A nanobody against the helical face of a Pseudomonas co-chaperone

A glutamate sits amid the helical surface at issue here, with alanines and leucines to one side and a tryptophan, glutamines and arginines close by. The target is an EscE/YscE/SsaE family type III secretion needle protein co-chaperone from Pseudomonas, and the binder is a nanobody, numbered sequentially along its chain. Every structure, and every gain, loss or neutral effect, is a computational estimate rather than a measurement.

The target: MMTALEQRLRREGAGYHTQLCNRLEQAQNDCKRRLQQGANPTQYQQWQQEAQAIDAALSILNTLKGAL

The starting nanobody: QVQLVESGGGVVQPGRSLRLSCAASGSISDLLTMGWYRQAPGKQRELVASIIVLVGLPNYADSVKGRFTISRDNSKNTMYLQMNSLKPEDTAVYYCYAALLRRGSGGPGDLYMYWGQGTQVTVSS

The predicted pose of the binder on its target:
């Protein structure tokens, strides 16, 4: 069963895949930079979770690129 | 500012289903992630599910995989959590959250987190 993301990636190809990865990588870099700047403990935990979610999404996108 | 309004909580028997809703309003143009945390009495708040808005990709805690489904209605800025096969251990206050990444002029972006008031889910015989 193909998701809407998979369907769109197959239809639009590597250009769209690259755009999504670039935007997610920028968001990930912003999160990691704020973690390095010594965010307060609550913000640190929240940004860590967001960075992990983005990393999981990038991992999925890389797997889907292999199947394109 | 962002406001989040949850609905759909309640008391149900084990094995039954509930659907939680979270409507987002306000300044949501930079929305990165929406999702759900839960907190049972005496426990730390834990992530249940989240969705990366840009790509529509979900993440789930291991304890809910295969039973819970997160989704988002792109036209309404509303997020849903379909909770099937509910167990007593799912009893908690469920909090909707939104993470936004806002960029200042010329600077790197900042992460902002917004929370709903919470909705009680109780799974009991």
């Amino acid at each position: 069963m193909m998701t809407a993301l998979e369907q769109r990636l197959r239809r639009e190809g590597a250009g769209y895949h690259t755009q999504l990865c670039n935007r997610l990588e920028q968001a990930q870099n912003d999160c990691k930079r704020r973690l390095q700047q010594g965010a307060n403990p609550t913000q640190y935990q929240q940004w860590q979770q967001e960075a992990q979610a983005i990393d999981a999404a990038l991992s999925i996108l890389n797997t889907l690129k292999g199947a394109l | 500012q962002v406001q989040l309004v949850e609905s759909g909580g309640g008391v149900v028997q084990p094995g039954r289903s509930l659907r939680l809703s979270c409507a987002a309003s306000g300044s949501i143009s930079d929305l990165l992630t929406m999702g759900w945390y839960r907190q049972a009495p005496g426990k730390q708040r834990e992530l249940v599910a989240s969705i990366i808005v840009l790509v529509g990709l979900p993440n789930y805690a291991d304890s809910v995989k295969g039973r819970f489904t997160i989704s988002r209605d792109n036209s309404k800025n509303t997020m849903y959590l379909q909770m099937n096969s509910l167990k007593p251990e799912d009893t908690a206050v469920y909090y909707c959250y939104a993470a936004l990444l806002r960029r200042g002029s010329g600077g790197p972006g900042d992460l902002y987190m917004y929370w709903g008031q919470g909705t009680q889910v109780t799974v009991s015989s």

At the start, the binder's Thr33 and Tyr97 hydrogen-bond to that glutamate, the target's Glu50. CDR2 covers a hydrophobic patch around the target's Leu20, Ala57 and Leu61, while CDR3 reaches its Trp47 and Arg33. Each trial makes swaps in the binder and is compared with the baseline, the best design so far.

The first trial puts alanine in place of Val55 and arginine in place of Asn59 in CDR2, with leucine for Gly109 and isoleucine for Leu111 in CDR3. Val55 rests on the target's Leu5, Leu20 and Leu61, Asn59 on Ala53 and Leu111 on Trp47, while Gly109 only grazes the surface. The result is a predicted loss. No reliable pose emerges, so the cause stays open.

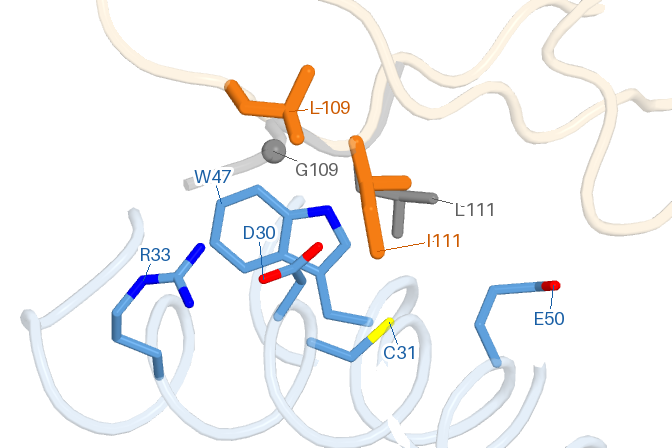
Isoleucine for Leu111 and leucine for Gly109, overlaid on the earlier pose near the target's Arg33 and Trp47, with old side chains gray, new ones orange and target residues blue. Dashes in these pictures mark polar contacts in a single prediction; the text follows the consensus of the predictions, so the two can differ.

Next come methionine in place of Ile52, which lies against the target's Ala53, Ile54 and Ala57, and tryptophan in place of Leu111. The pair is predicted to be tolerated, with no real change, and the baseline stays. The indole spreads from the target's Ala27 to Trp47 and Ile54, and the methionine trades Ala57 for Leu24. Neighbouring CDR2 contacts slip, perhaps offsetting the broader coverage.

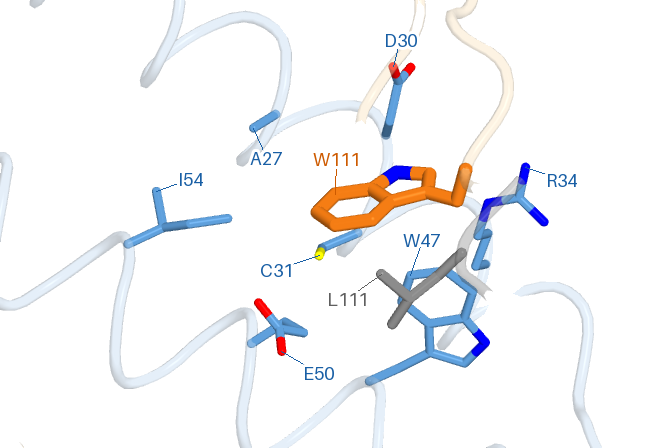
Tryptophan for Leu111 among the target's Ala27, Arg34, Trp47 and Ile54.

The third trial has glutamate in place of CDR3's Asp110, which just brushes the target's Arg34. This is expected to be a stronger binder and becomes the baseline. Glu110 lies against the target's Asp30, and the binder's Leu111 now makes backbone hydrogen bonds to that residue and Arg34. The longer side chain may help the loop settle, since no salt bridge appears.

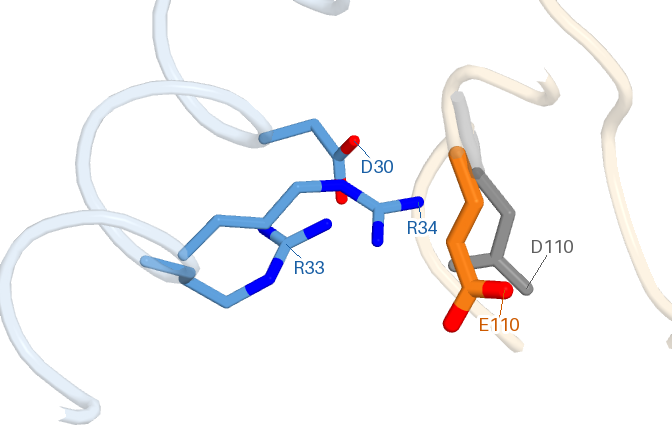
Glutamate for Asp110 beside the target's Asp30, Arg33 and Arg34, with the old binder overlaid on the new pose.

Back in CDR2, arginine goes in place of Ile52, on its nonpolar patch, and leucine in place of Gly56, which has no regular contact. A large predicted loss follows, with no dependable pose. Burying a charge could be costly, as could losing glycine's flexibility.

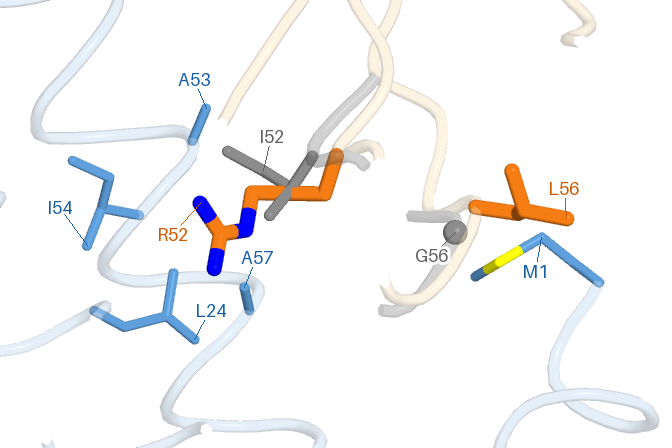
Arginine for Ile52 and leucine for Gly56, overlaid on the earlier pose near the target's Leu24, Ile54 and Ala57.

In CDR1, the binder's own Asp30 only skims the target's Arg23. Valine in its place is predicted to be damaging. It does lean on Arg23, but the binder's Asn59 leaves Ala53. Removing an acid near an arginine may cost more than the packing returns.

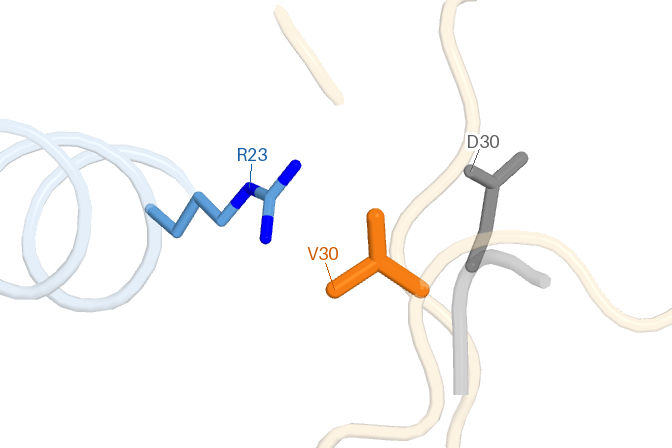
Valine for the binder's Asp30 beside the target's Arg23.

The sixth trial combines methionine for Ile52, leucine for Gly56, lysine for Pro58 and lysine for Leu111. Gly56 and Pro58 make no lasting contact, whereas Ile52 covers its patch and Leu111 sits on the target's Ala27 and Trp47. The variant is expected to be a much weaker binder, and its placement is uncertain. Lysine may suit Leu111's nonpolar seat poorly, though the glycine swap also recurs from the fourth trial.

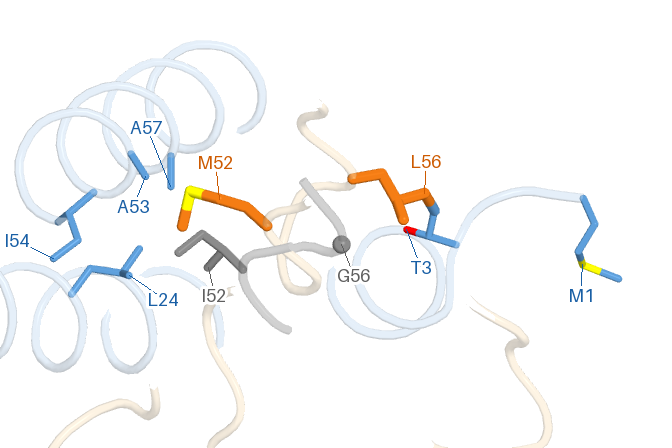
Methionine for Ile52 and leucine for Gly56 near the target's Met1, Leu24 and Ala57.

Tryptophan in place of Leu31, which hardly reaches the target's Arg23, is then paired with arginine in place of Ile52, over the target's Ala53, Ile54 and Ala57. Together they are predicted to be severely damaging, and the pose is unresolved. Both variants carrying Arg52 fare badly, which casts suspicion on it without isolating it.

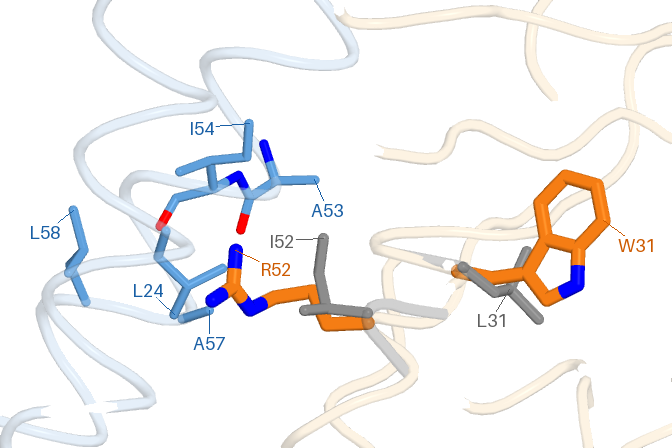
Arginine for Ile52 and tryptophan for Leu31, overlaid on the earlier pose near the target's Leu24, Ala53 and Ile54.

The eighth trial brings phenylalanine for the peripheral Leu31, isoleucine for both Val55 and Gly56, and leucine for CDR3's Met113. In this baseline Val55 touches the target's Leu5, Ala57 and Leu61, and Met113 its Trp47 and Glu50. The set amounts to a predicted loss. Phe31 and Ile56 find no steady partner, Ile55 gives up Leu61, and Leu113 keeps only Trp47, so the added bulk seems to buy little.

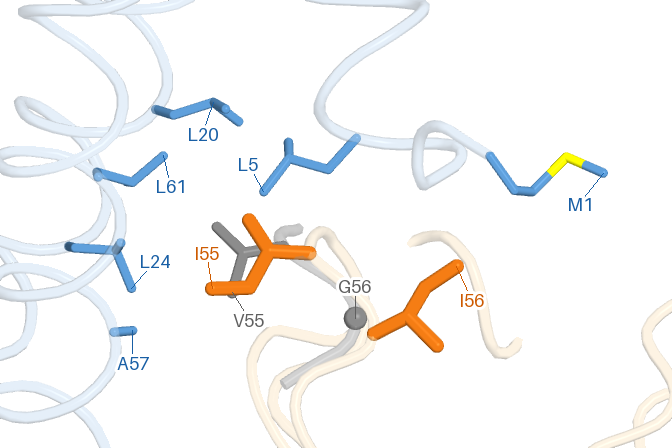
Isoleucines for Val55 and Gly56 near the target's Leu5, Ala57 and Leu61.

Leucine now goes in place of the binder's Asp30, at the fringe of the target's Arg23. The predicted loss is large. Like valine, leucine rests on the arginine, and the contacts do not explain so steep a fall. Both results suggest the acid helps, through long-range attraction or the shape of CDR1.

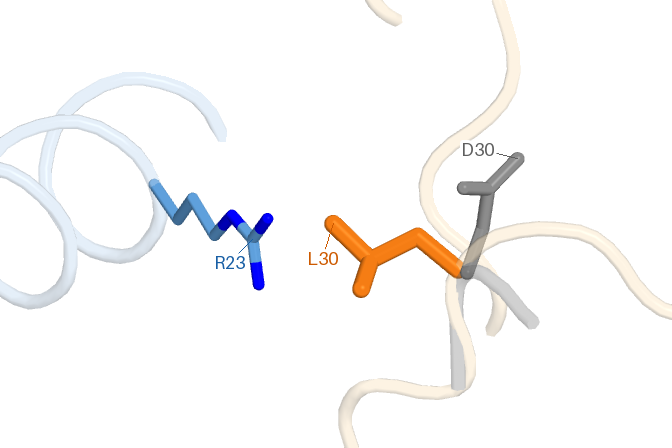
Leucine for the binder's Asp30 next to the target's Arg23.

Thr33 of CDR1 both hydrogen-bonds to the target's Glu50 and presses against it. Serine in its place is predicted to be tolerated, about level with the baseline, and is not adopted. The hydrogen bond survives while CDR2 contacts shuffle, so the hydroxyl appears to matter more than the methyl.

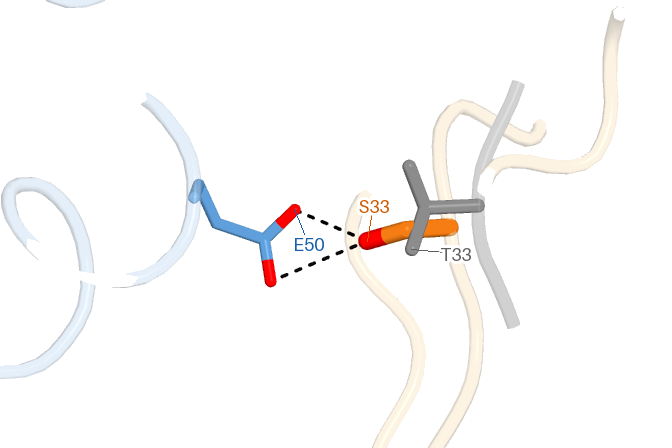
Serine for Thr33 with the target's Glu50.

The eleventh trial puts glutamate in place of Leu31, also on the margin of the target's Arg23. This is expected to be a far weaker binder. Glu31 never settles on the target, and CDR2 shifts off Leu61 and Ala56. Leucine may support the loop's conformation, which would also fit the aromatic variants there.

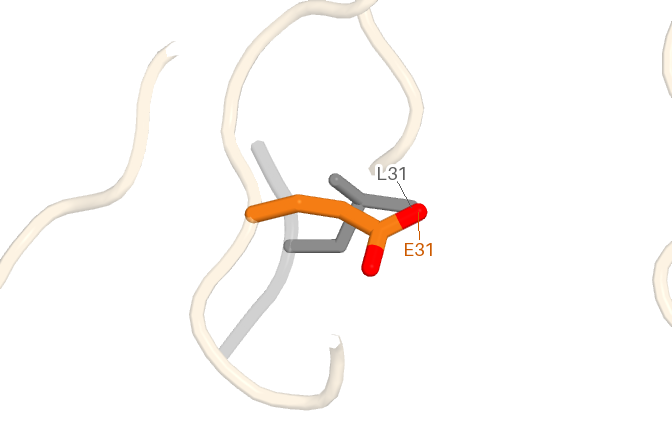
Glutamate for Leu31, with no target residue near enough to draw.

Isoleucine in place of Met113, which lies on the target's Trp47 and Glu50, is predicted to be strongly damaging. Ile113 reaches Gln46 and Trp47, but the binder's Tyr37, Ile52 and Asn59 all shed contacts. Branching next to the backbone may tilt the nanobody.

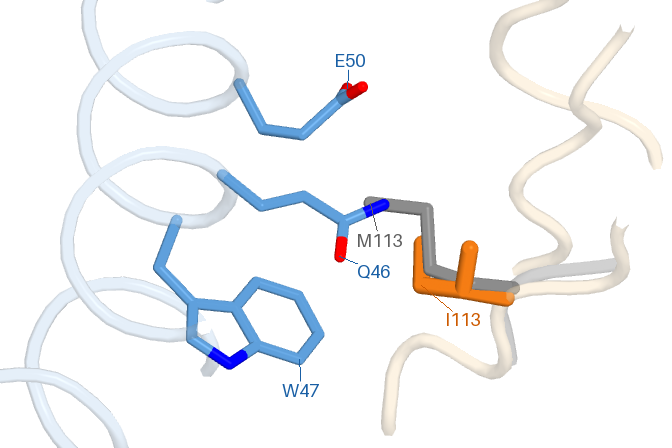
Isoleucine for Met113 beside the target's Gln46, Trp47 and Glu50.

Methionine then goes in place of CDR2's Leu54, which lies on the target's Leu20 and Arg23, and leucine in place of Tyr97, a hydrogen-bond partner of Glu50. The outcome is a large predicted loss. Met54 keeps the old contacts, whereas Leu97 no longer engages the target. Depriving Glu50 of a donor is the likelier cause.

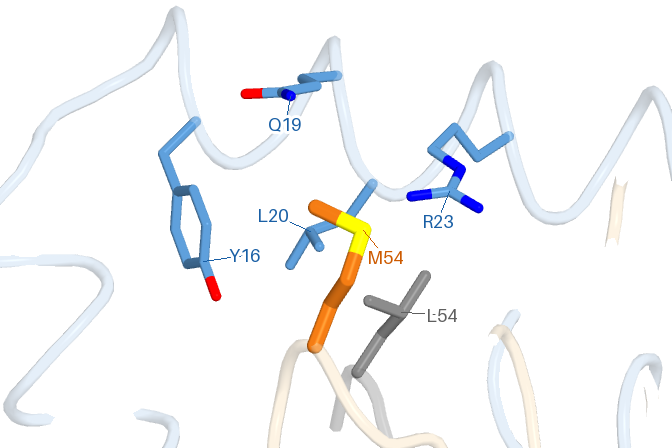
Methionine for Leu54 near the target's Tyr16, Leu20 and Arg23.

The fourteenth trial takes glutamate in place of the same Leu54 and leucine in place of Met113, over the target's Trp47 and Glu50. This is predicted to be advantageous, and both swaps enter the baseline. Glu54 still lies on the target's Leu20, but adds a salt bridge to Arg23 and a hydrogen bond to Tyr16. Leu113 holds Trp47. A carboxylate plausibly suits this polar rim, though neither swap is tested alone.

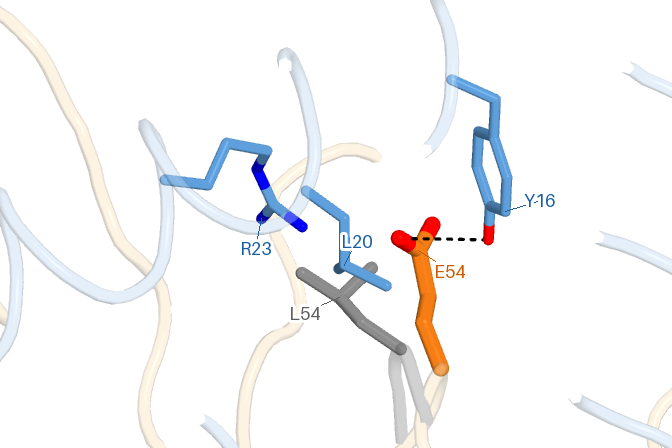
Glutamate for Leu54 among the target's Tyr16, Leu20 and Arg23.

Serine in place of Thr33 returns, with threonine for Ala99, arginine for Pro108 and tyrosine for Gly109 in CDR3. Thr33 bonds to the target's Glu50, which Ala99 scarcely meets, while Pro108 rests on Arg33 and Gly109 bonds to it through the backbone. The combination gives a predicted gain and is carried forward whole. Ser33 and Thr99 both hydrogen-bond to Glu50 as Tyr97 lets go. Tyr109 keeps the backbone bond and adds packing on the target's Gln26, and Arg108 lies against Arg33 despite their like charges. The new donor and aromatic contact may outweigh that repulsion.

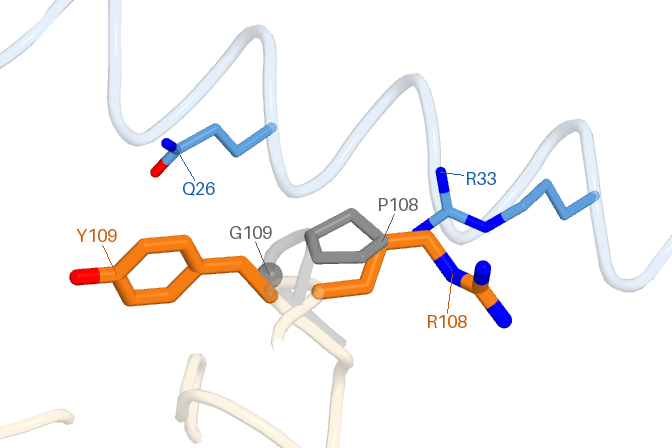
Tyrosine for Gly109 and arginine for Pro108 by the target's Gln26 and Arg33.

Another trial puts tryptophan in place of Val55, on the target's Leu5, Ala57 and Leu61, and phenylalanine in place of Tyr109, on Gln26 and Arg33. A much weaker binder is expected. Trp55 keeps Leu5 but shifts to Leu20 and Leu24, Phe109 loses the backbone bond, and the binder's Leu32 and Ile52 give up contacts. The indole may be too large for valine's seat.

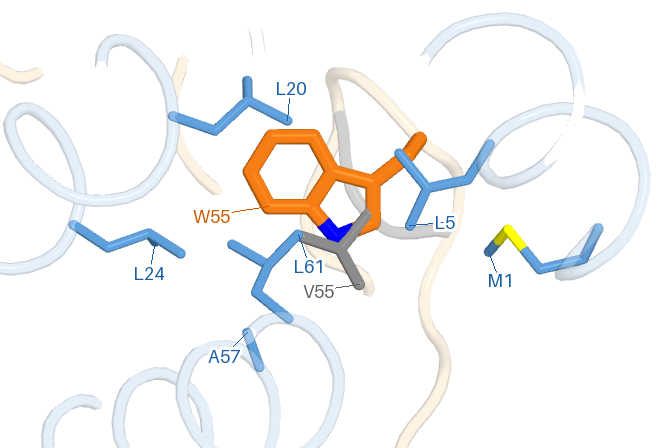
Tryptophan for Val55 among the target's Leu5, Leu20, Leu24 and Leu61.

The best design is therefore the fifteenth trial's, carrying Ser33, Glu54, Thr99, Arg108, Tyr109, Glu110 and Leu113. It is expected to be a much stronger binder than the start, with moderate confidence in the modelled interface, where Glu54 also pairs with the target's Arg8.

Its sequence: QVQLVESGGGVVQPGRSLRLSCAASGSISDLLSMGWYRQAPGKQRELVASIIVEVGLPNYADSVKGRFTISRDNSKNTMYLQMNSLKPEDTAVYYCYATLLRRGSGGRYELYLYWGQGTQVTVSS

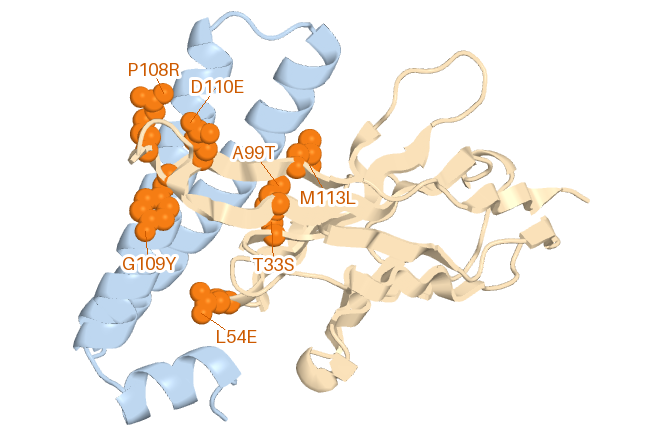
The final complex, with the target pale blue, the binder pale orange and side chains changed from the start as orange spheres.

For this target, the predictions favor hydroxyl donors around its Glu50, here from binder positions 33 and 99, and an acid at binder position 54 facing its Arg8, Tyr16 and Arg23. The hydrophobic face suits the binder's moderately sized Leu32, Ile52, Val55 and Leu57, and the target's Trp47 suits leucines at binder positions 111 and 113. In CDR3, Glu110 and backbone bonds to the target's Asp30, Arg33 and Arg34 are worth keeping. Single swaps argue against hydrophobic replacements for the binder's Asp30, glutamate at 31 and isoleucine at 113. More tentatively, since they come only in combinations, avoid arginine at 52, tryptophan at 55 and bulky substitutes for Gly56.